A helical minibinder against a Bacillota DNA methyltransferase

The starting design is a minibinder of 71 residues, built around two helices, with no reliably predicted position on its target. That target is the methylated-DNA--protein-cysteine methyltransferase of Bacillota, a DNA repair protein. All structures and binding outcomes here come from prediction rather than measurement.

Target sequence: MNKITLYYDEMESPIGTLLLLSDGEAIVRIEYGSLADLERRLSTWAKKFMGDPYFVHQPELIAPAKEELEAYFKHQKQTFTIPFKFYGTSFQQKVWQALYDRIEYKETKTYKEIAEIIGNPKAVRAVGGAVNKNPFSIVVPCHRVIGANGKLVGYNGGLDKKEYLLKHEAAN

Starting binder: MPSKKKLSKEAKEMEENRKEAWEGVEEARKVSNEAEKEGKLSSEQIRRFAKALQRAFQALSEIREIIAKLA

Predicted complex (target, then binder):
């Protein structure tokens, strides 16, 4: 297995600590928690899709992504323009790309609507699995995906964070 | 050296990503041309630009990963 370097920094937010990872070229993950909390899980994911990770604290490389997230929480930015790259299965990437492309700020879509957007309307349960595995909290808007009758269904980080983000976006 | 069968599969994947990259770049070009004609860059055009660039970047990155595996 190839060794890889993943660069990271952490930031505080109204909904807790965020960990940001970069491969040196692009952001590759935004997760709720610290590196100490997440390292084992992130190493498993990295070994599957990238290589055997070595984590290096590199705030300068991460700073542009942090600045956009800070601006988002201050209602100063609605769109993320940082370079990021998906690592996942082809199906996962298709779902995540659809979330980023097709769910605007203040908008919500159902899991069924996402399945239709990706051209696989019968794959609603599989879409739910992919949405739950979203590697980019906030930037790829899985918090904007809701159940058929408007109910919140699952969020990797907890439903309280999903509720916060939806209220945040609705307020401005 | 990868097998002939593996190279055929990787070539198909590269072609699919080349098409995706082209479409992303083409959309970015359209947005740039619109903004130039209008003399401004609207919030919607910024969103379209960002989405187009992300699409192209993802596709090109996939191609680079394929090349790295084959080299």
């Amino acid at each position: 297995m190839n060794k890889i370097t993943l660069y990271y920094d952490e930031m505080e937010s109204p909904i807790g600590t965020l960990l940001l990872l970069s491969d040196g070229e692009a952001i590759v993950r935004i997760e709720y928690g610290s590196l100490a909390d997440l390292e084992r899980r992130l190493s498993t994911w990295a070994k599957k899709f990238m290589g055997d990770p070595y984590f290096v604290h590199q705030p300068e490389l991460i700073a542009p992504a942090k600045e956009e997230l800070e601006a988002y929480f201050k209602h100063q930015k609605q769109t993320f323009t940082i370079p990021f790259k998906f690592y996942g299965t082809s199906f996962q990437q298709k779902v995540w790309q659809a979330l980023y492309d097709r769910i605007e700020y203040k908008e919500t879509k159902t899991y069924k609507e996402i399945a239709e957007i990706i051209g696989n309307p019968k794959a609603v349960r599989a879409v739910g699995g992919a949405v739950n595995k979203n590697p980019f909290s906030i930037v790829v808007p899985c918090h904007r995906v809701i159940g058929a009758n408007g109910k919140l269904v699952g969020y990797n980080g907890g439903l309280d964070k999903k509720e916060y983000l939806l209220k945040h976006e609705a307020a401005n | 050296m990868p097998s002939k069968k593996k190279l055929s599969k990787e070539a198909k994947e590269m072609e699919e990503n080349r098409k995706e990259a082209w479409e992303g770049v083409e959309e970015a070009r359209k947005v740039s041309n619109e903004a130039e004609k209008e003399g401004k860059l609207s919030s919607e055009q910024i969103r379209r630009f960002a989405k187009a660039l992300q699409r192209a970047f993802q596709a090109l990155s996939e191609i680079r990963e394929i090349i790295a595996k084959l080299a």

Each design makes one or more swaps in the baseline, the best binder up to that point.

For Asn17Thr + Leu53Ile + Phe57Tyr, the model expects binding to fall. The swaps put a β-branched residue in each helix and add a hydroxyl to a ring in the second. Neither this design nor the baseline docks convincingly, so contacts cannot explain the loss.

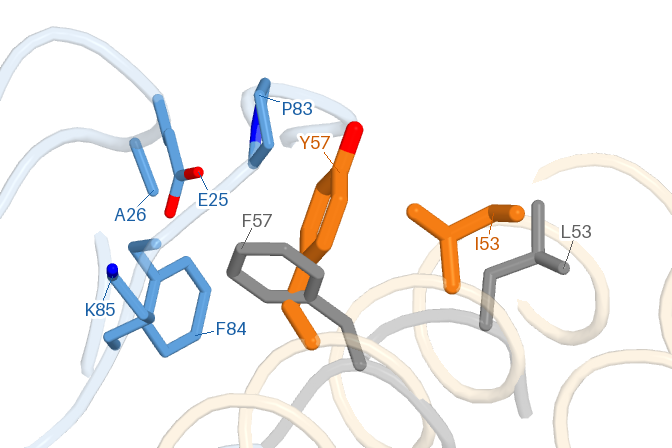
Binder swaps Phe57Tyr and Leu53Ile, old side chains gray and new ones orange, with target Glu25, Pro83, Phe84 and Lys85 in blue. Here and below, any dashes link polar atoms that lie close in one sampled model; the text counts only contacts that most of the models share.

Lys51Met + Gln54Tyr + Ser61Gln is flagged for a predicted loss of affinity. The second helix gives up a positive charge and gains nonpolar surface, but its placement remains uncertain.

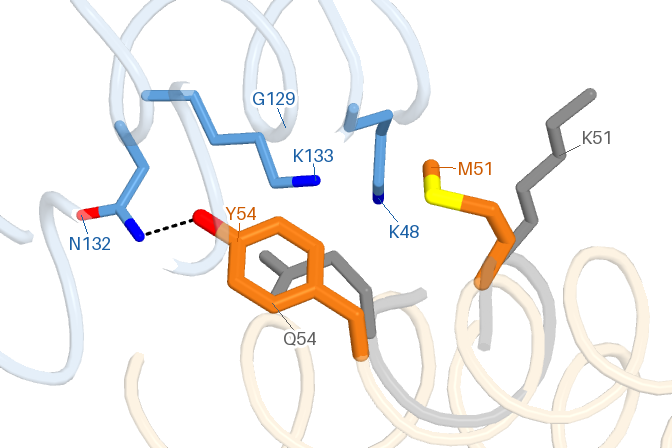
Gln54Tyr and Lys51Met with target Lys48, Asn132 and Lys133, the old binder superimposed on the new pose.

With Gln54Thr + Ser61Glu + Glu65Ser applied, predicted binding is reduced. An acidic group moves one turn along the second helix and position 54 shortens, again without a trustworthy interface to interpret.

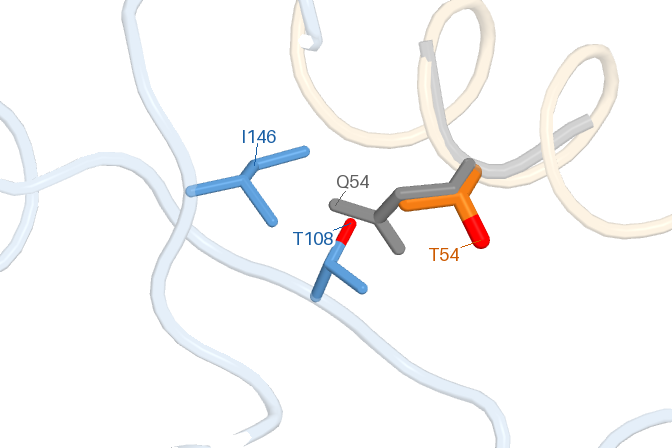
Gln54Thr with target Thr108 and Ile146, the old binder superimposed on the new pose.

For Lys51Tyr + Gln54Tyr + Gln58Lys, binding is expected to weaken. Tyrosines often anchor interfaces, yet this pair on the second helix yields no settled pose. The starting design remains the baseline.

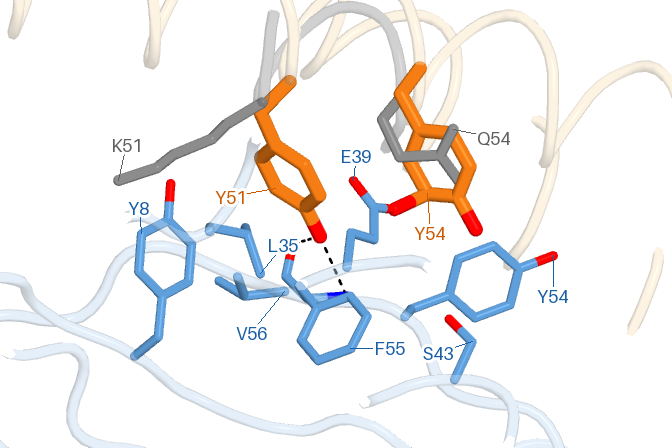
Lys51Tyr and Gln54Tyr with target Tyr8, Leu35, Glu39 and Phe55, the old binder superimposed on the new pose.

Ala50His + Phe57Tyr + Glu65Asp is flagged for a large predicted gain in affinity. The second helix now lies in a defined position along a target loop. Binder His50 rests on target Thr81, Tyr57 on target Pro83, and Asp65 hydrogen-bonds to target Tyr87. Aromatic rings pair well with proline, and a carboxylate readily accepts a tyrosine's hydrogen bond. Still, no single swap can take the credit, and Tyr57 does not suffice in the first design. All three enter the new baseline.

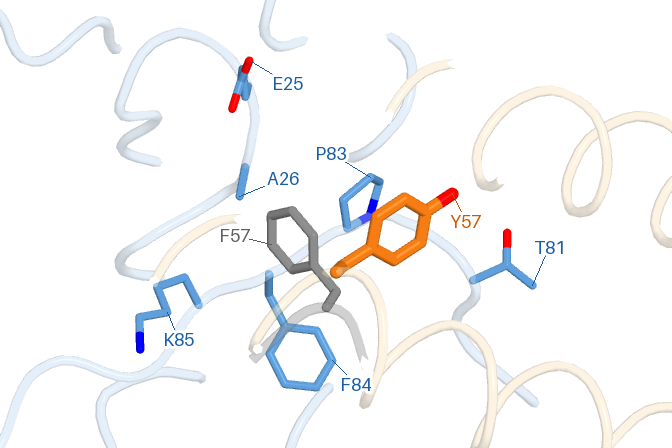
Phe57Tyr with target Thr81, Pro83, Phe84 and Lys85.

With Gln54Trp + Arg55Tyr + Gln58Tyr applied, modelled binding is greatly reduced. In the baseline, binder Gln54 hydrogen-bonds to the target backbone at Thr81, Ile82 and Phe84, Gln58 bonds to target Gln97, and Arg55 grazes target Gln97 and Asp101. The three aromatics instead meet target residues such as Gly24, Glu25 and Leu61 in a different pose. Their bulk probably fits poorly where the slender amides lie.

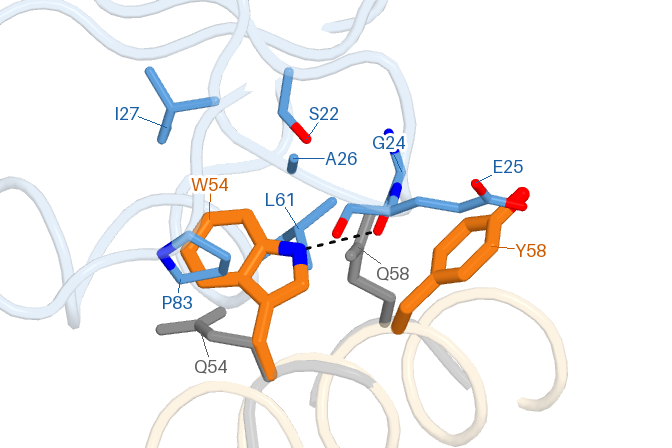
Gln54Trp and Gln58Tyr with target Gly24, Glu25, Leu61 and Pro83, the old binder superimposed on the new pose.

For Trp22Tyr + Arg47His + Gln54Met, the model expects binding to fall sharply. On the binder's first helix, Tyr22 keeps the tryptophan's contact with target Glu25 but loses Pro83. Binder His47 makes a hydrogen bond to target Glu104 where arginine makes a salt bridge. Binder Met54 still lies against target Phe84 and Tyr100 but lacks the amide that bonds to the loop backbone. Any of these losses may contribute.

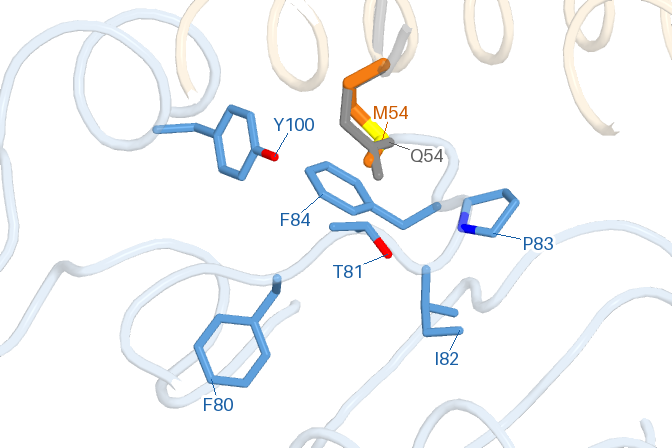
Gln54Met with target Thr81, Ile82, Pro83, Phe84 and Tyr100.

Tyr57Gln alone is flagged for a large predicted loss of affinity. Without the ring against target Pro83, the binder no longer has a dependable pose. This isolates position 57 as important, probably because a flexible amide cannot match the ring's broad packing face.

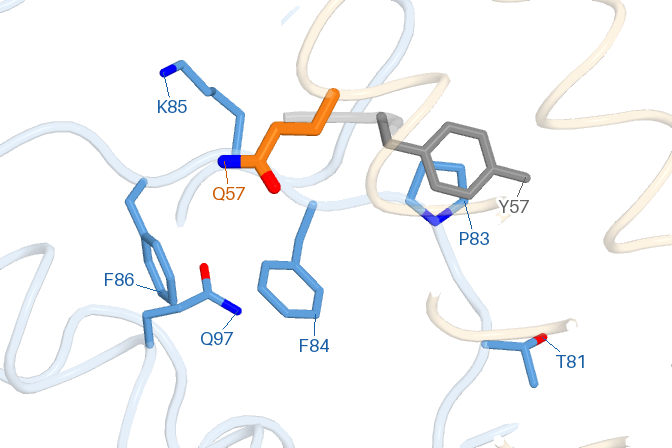
Tyr57Gln with target Thr81, Pro83, Phe84 and Lys85, the variant superimposed on the earlier design's pose.

With Lys5Glu + Asp65Phe + Ala71Leu applied, expected binding is much reduced, and the placement becomes uncertain. Binder Lys5 and Ala71 have no lasting contacts in the baseline, so suspicion falls on Phe65, which cannot reproduce the aspartate's hydrogen bond to target Tyr87.

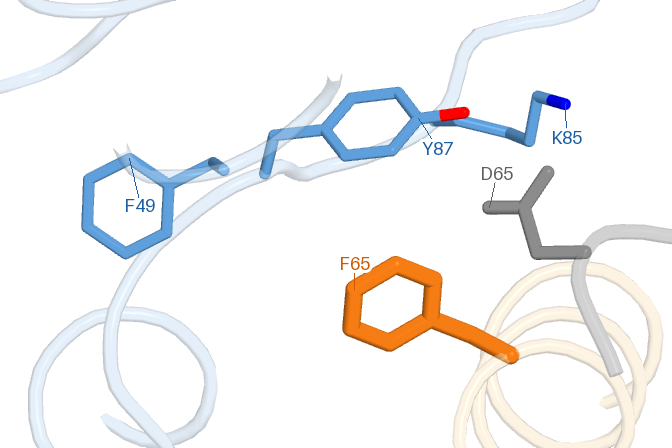
Asp65Phe with target Phe49, Lys85 and Tyr87.

For Arg55Leu, the model expects binding to fall. The arginine only brushes target Gln97 and Asp101, and leucine makes no persistent contact. Binder His50 gains packing with target Thr79, but Arg29 loses its hydrogen bond to target Thr81 and Lys51 its salt bridge to target Glu104. A positive charge near this acidic patch may help even without close contact.

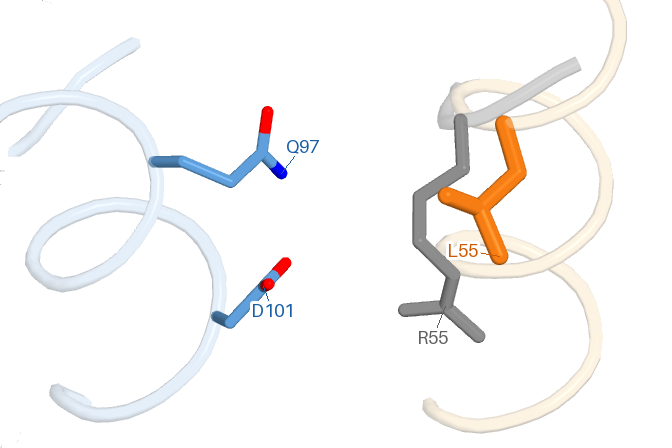
Arg55Leu with target Gln97 and Asp101.

Arg55Asn + Gln58Tyr + Ser61Glu carries a predicted affinity loss. Binder Asn55 does not engage the target. Binder Tyr58 keeps a hydrogen bond to target Gln97 but gives up the glutamine's packing against Lys85 and Phe86, while binder Glu61, like serine, touches target Lys85. A new salt bridge from binder Asp65 to that lysine apparently does not compensate, and binder Lys51 loses its hold on target Asp101.

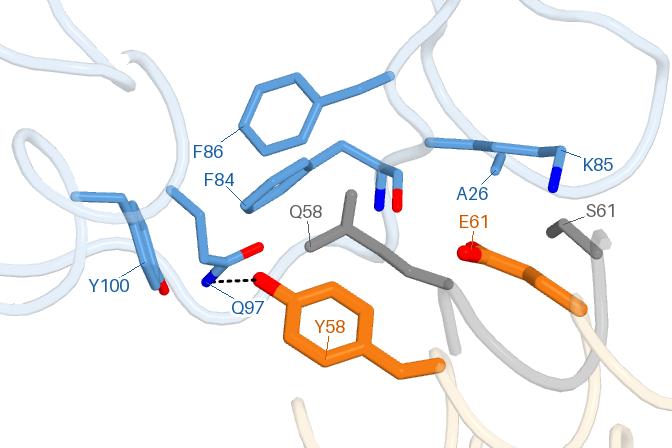
Gln58Tyr and Ser61Glu with target Lys85, Phe86, Gln97 and Tyr100.

With Glu10Leu + Tyr57Gln + Glu62Asp applied, computed binding is reduced. Binder position 10 stays out of the interface, Gln57 this time rests on target Pro83, and Asp62 turns a glancing contact with target Lys85 into a salt bridge. That pairing may explain why the loss is milder than for Tyr57Gln alone.

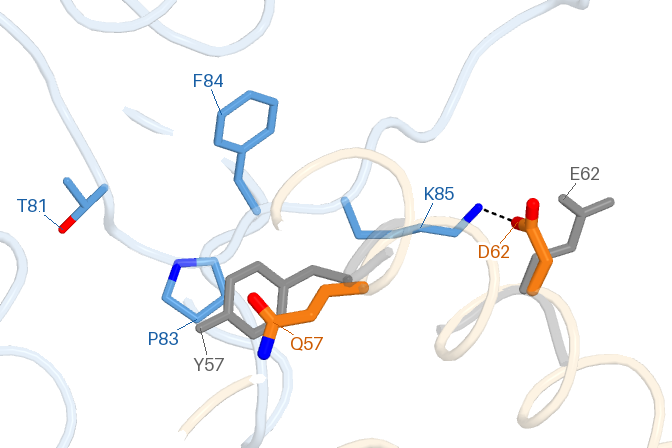
Tyr57Gln and Glu62Asp with target Thr81, Pro83, Phe84 and Lys85.

For Arg64Gln, the model expects binding roughly to hold. The arginine forms salt bridges with target Asp23 and Glu25 and a hydrogen bond with Tyr87, whereas glutamine bonds to target Lys85. New contacts elsewhere, including binder Gln58 with target Gln93, may balance the lost charge pairs. The baseline keeps Arg64.

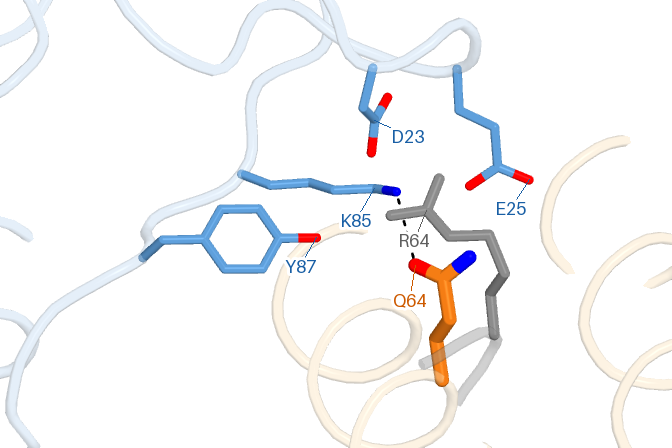
Arg64Gln with target Asp23, Glu25, Lys85 and Tyr87.

Glu36Asp + Tyr57Phe + Arg64Lys is flagged for a large predicted loss of affinity. Each swap is conservative, yet the pose shifts. The binder's shorter Asp36 loses the salt bridge to target Lys77, Phe57 moves from target Pro83 to Ala26, Phe84 and Lys85, and Lys64 scarcely reaches target Glu25. Side-chain length and shape seem to matter beyond chemical class, though the three effects cannot be separated.

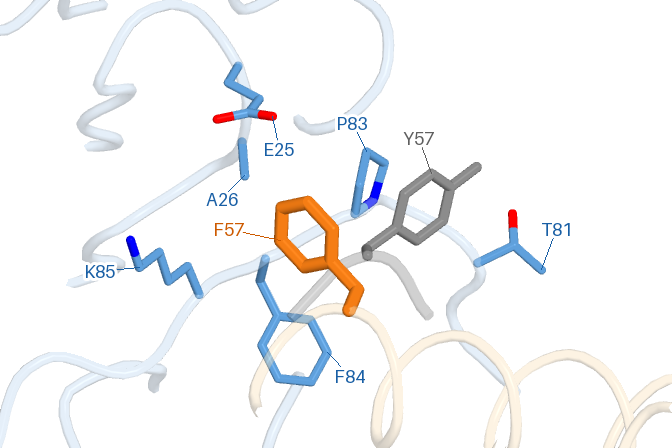
Tyr57Phe with target Ala26, Pro83, Phe84 and Lys85.

With Ser61Gly applied, predicted binding is enhanced. The serine lies against target Lys85, which glycine only skims. Binder Gln54 gains a hydrogen bond to target Gln97 while losing those to the Thr81 and Ile82 backbone, and binder Glu36 loses its salt bridge to target Lys77. Glycine usually costs helix stability, but here it may give the helix room to settle. The contacts alone do not establish the cause. The swap joins the baseline.

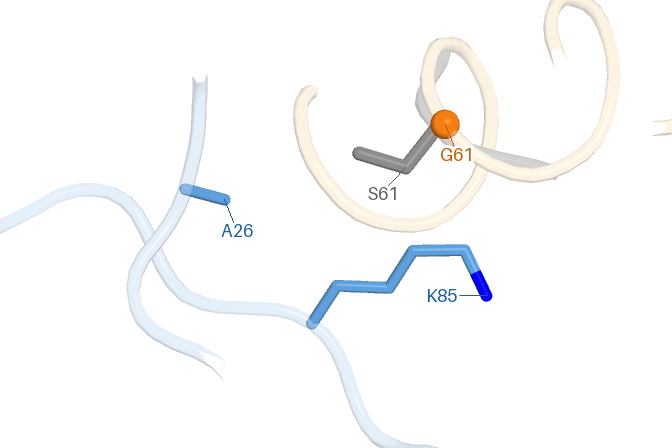
Ser61Gly with target Ala26 and Lys85.

The best design overall carries Ala50His + Phe57Tyr + Ser61Gly + Glu65Asp. Its interface is confidently modelled, and its predicted binding is far better than that of the starting design.

Final binder: MPSKKKLSKEAKEMEENRKEAWEGVEEARKVSNEAEKEGKLSSEQIRRFHKALQRAYQALGEIRDIIAKLA

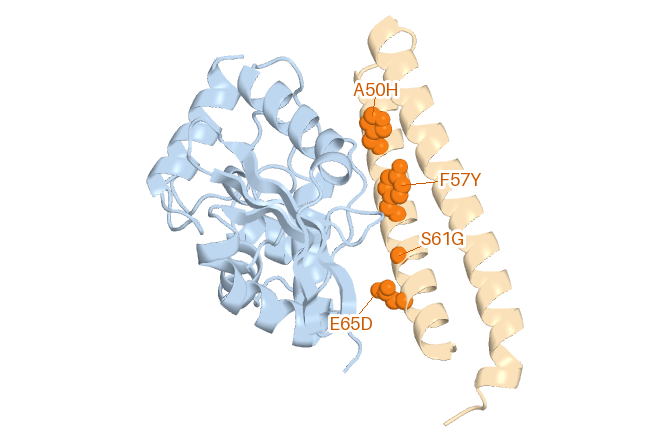
The final complex, with the target pale blue, the binder pale orange and side chains that differ from the start as orange spheres.

The predictions favor a helix laid along the target loop from Thr79 to Tyr87. The clearest preference is for binder Tyr57 against target Pro83, flanked by His50 on target Thr81 and Asp65 bonded to target Tyr87. Glutamines at binder positions 54 and 58 combine packing with hydrogen bonds, in the final design to target Gln97 and the Phe86 backbone respectively. Position 61 does best with glycine among the residues tried.

Around this center, the predictions favor positive binder residues, Arg47, Lys51 and Arg55, facing target Asp101 and Glu104. Binder Arg64 pairs with target Asp23 and Glu25, though glutamine serves about as well. The first helix adds Arg18 and Trp22 at target Glu25, and Arg29 and Asn33 at target Thr81. The changes to avoid are removing the ring at binder position 57 or the charge at 55 and, on the weaker evidence of combined swaps, placing bulky or nonpolar side chains at 54, 58 and 65.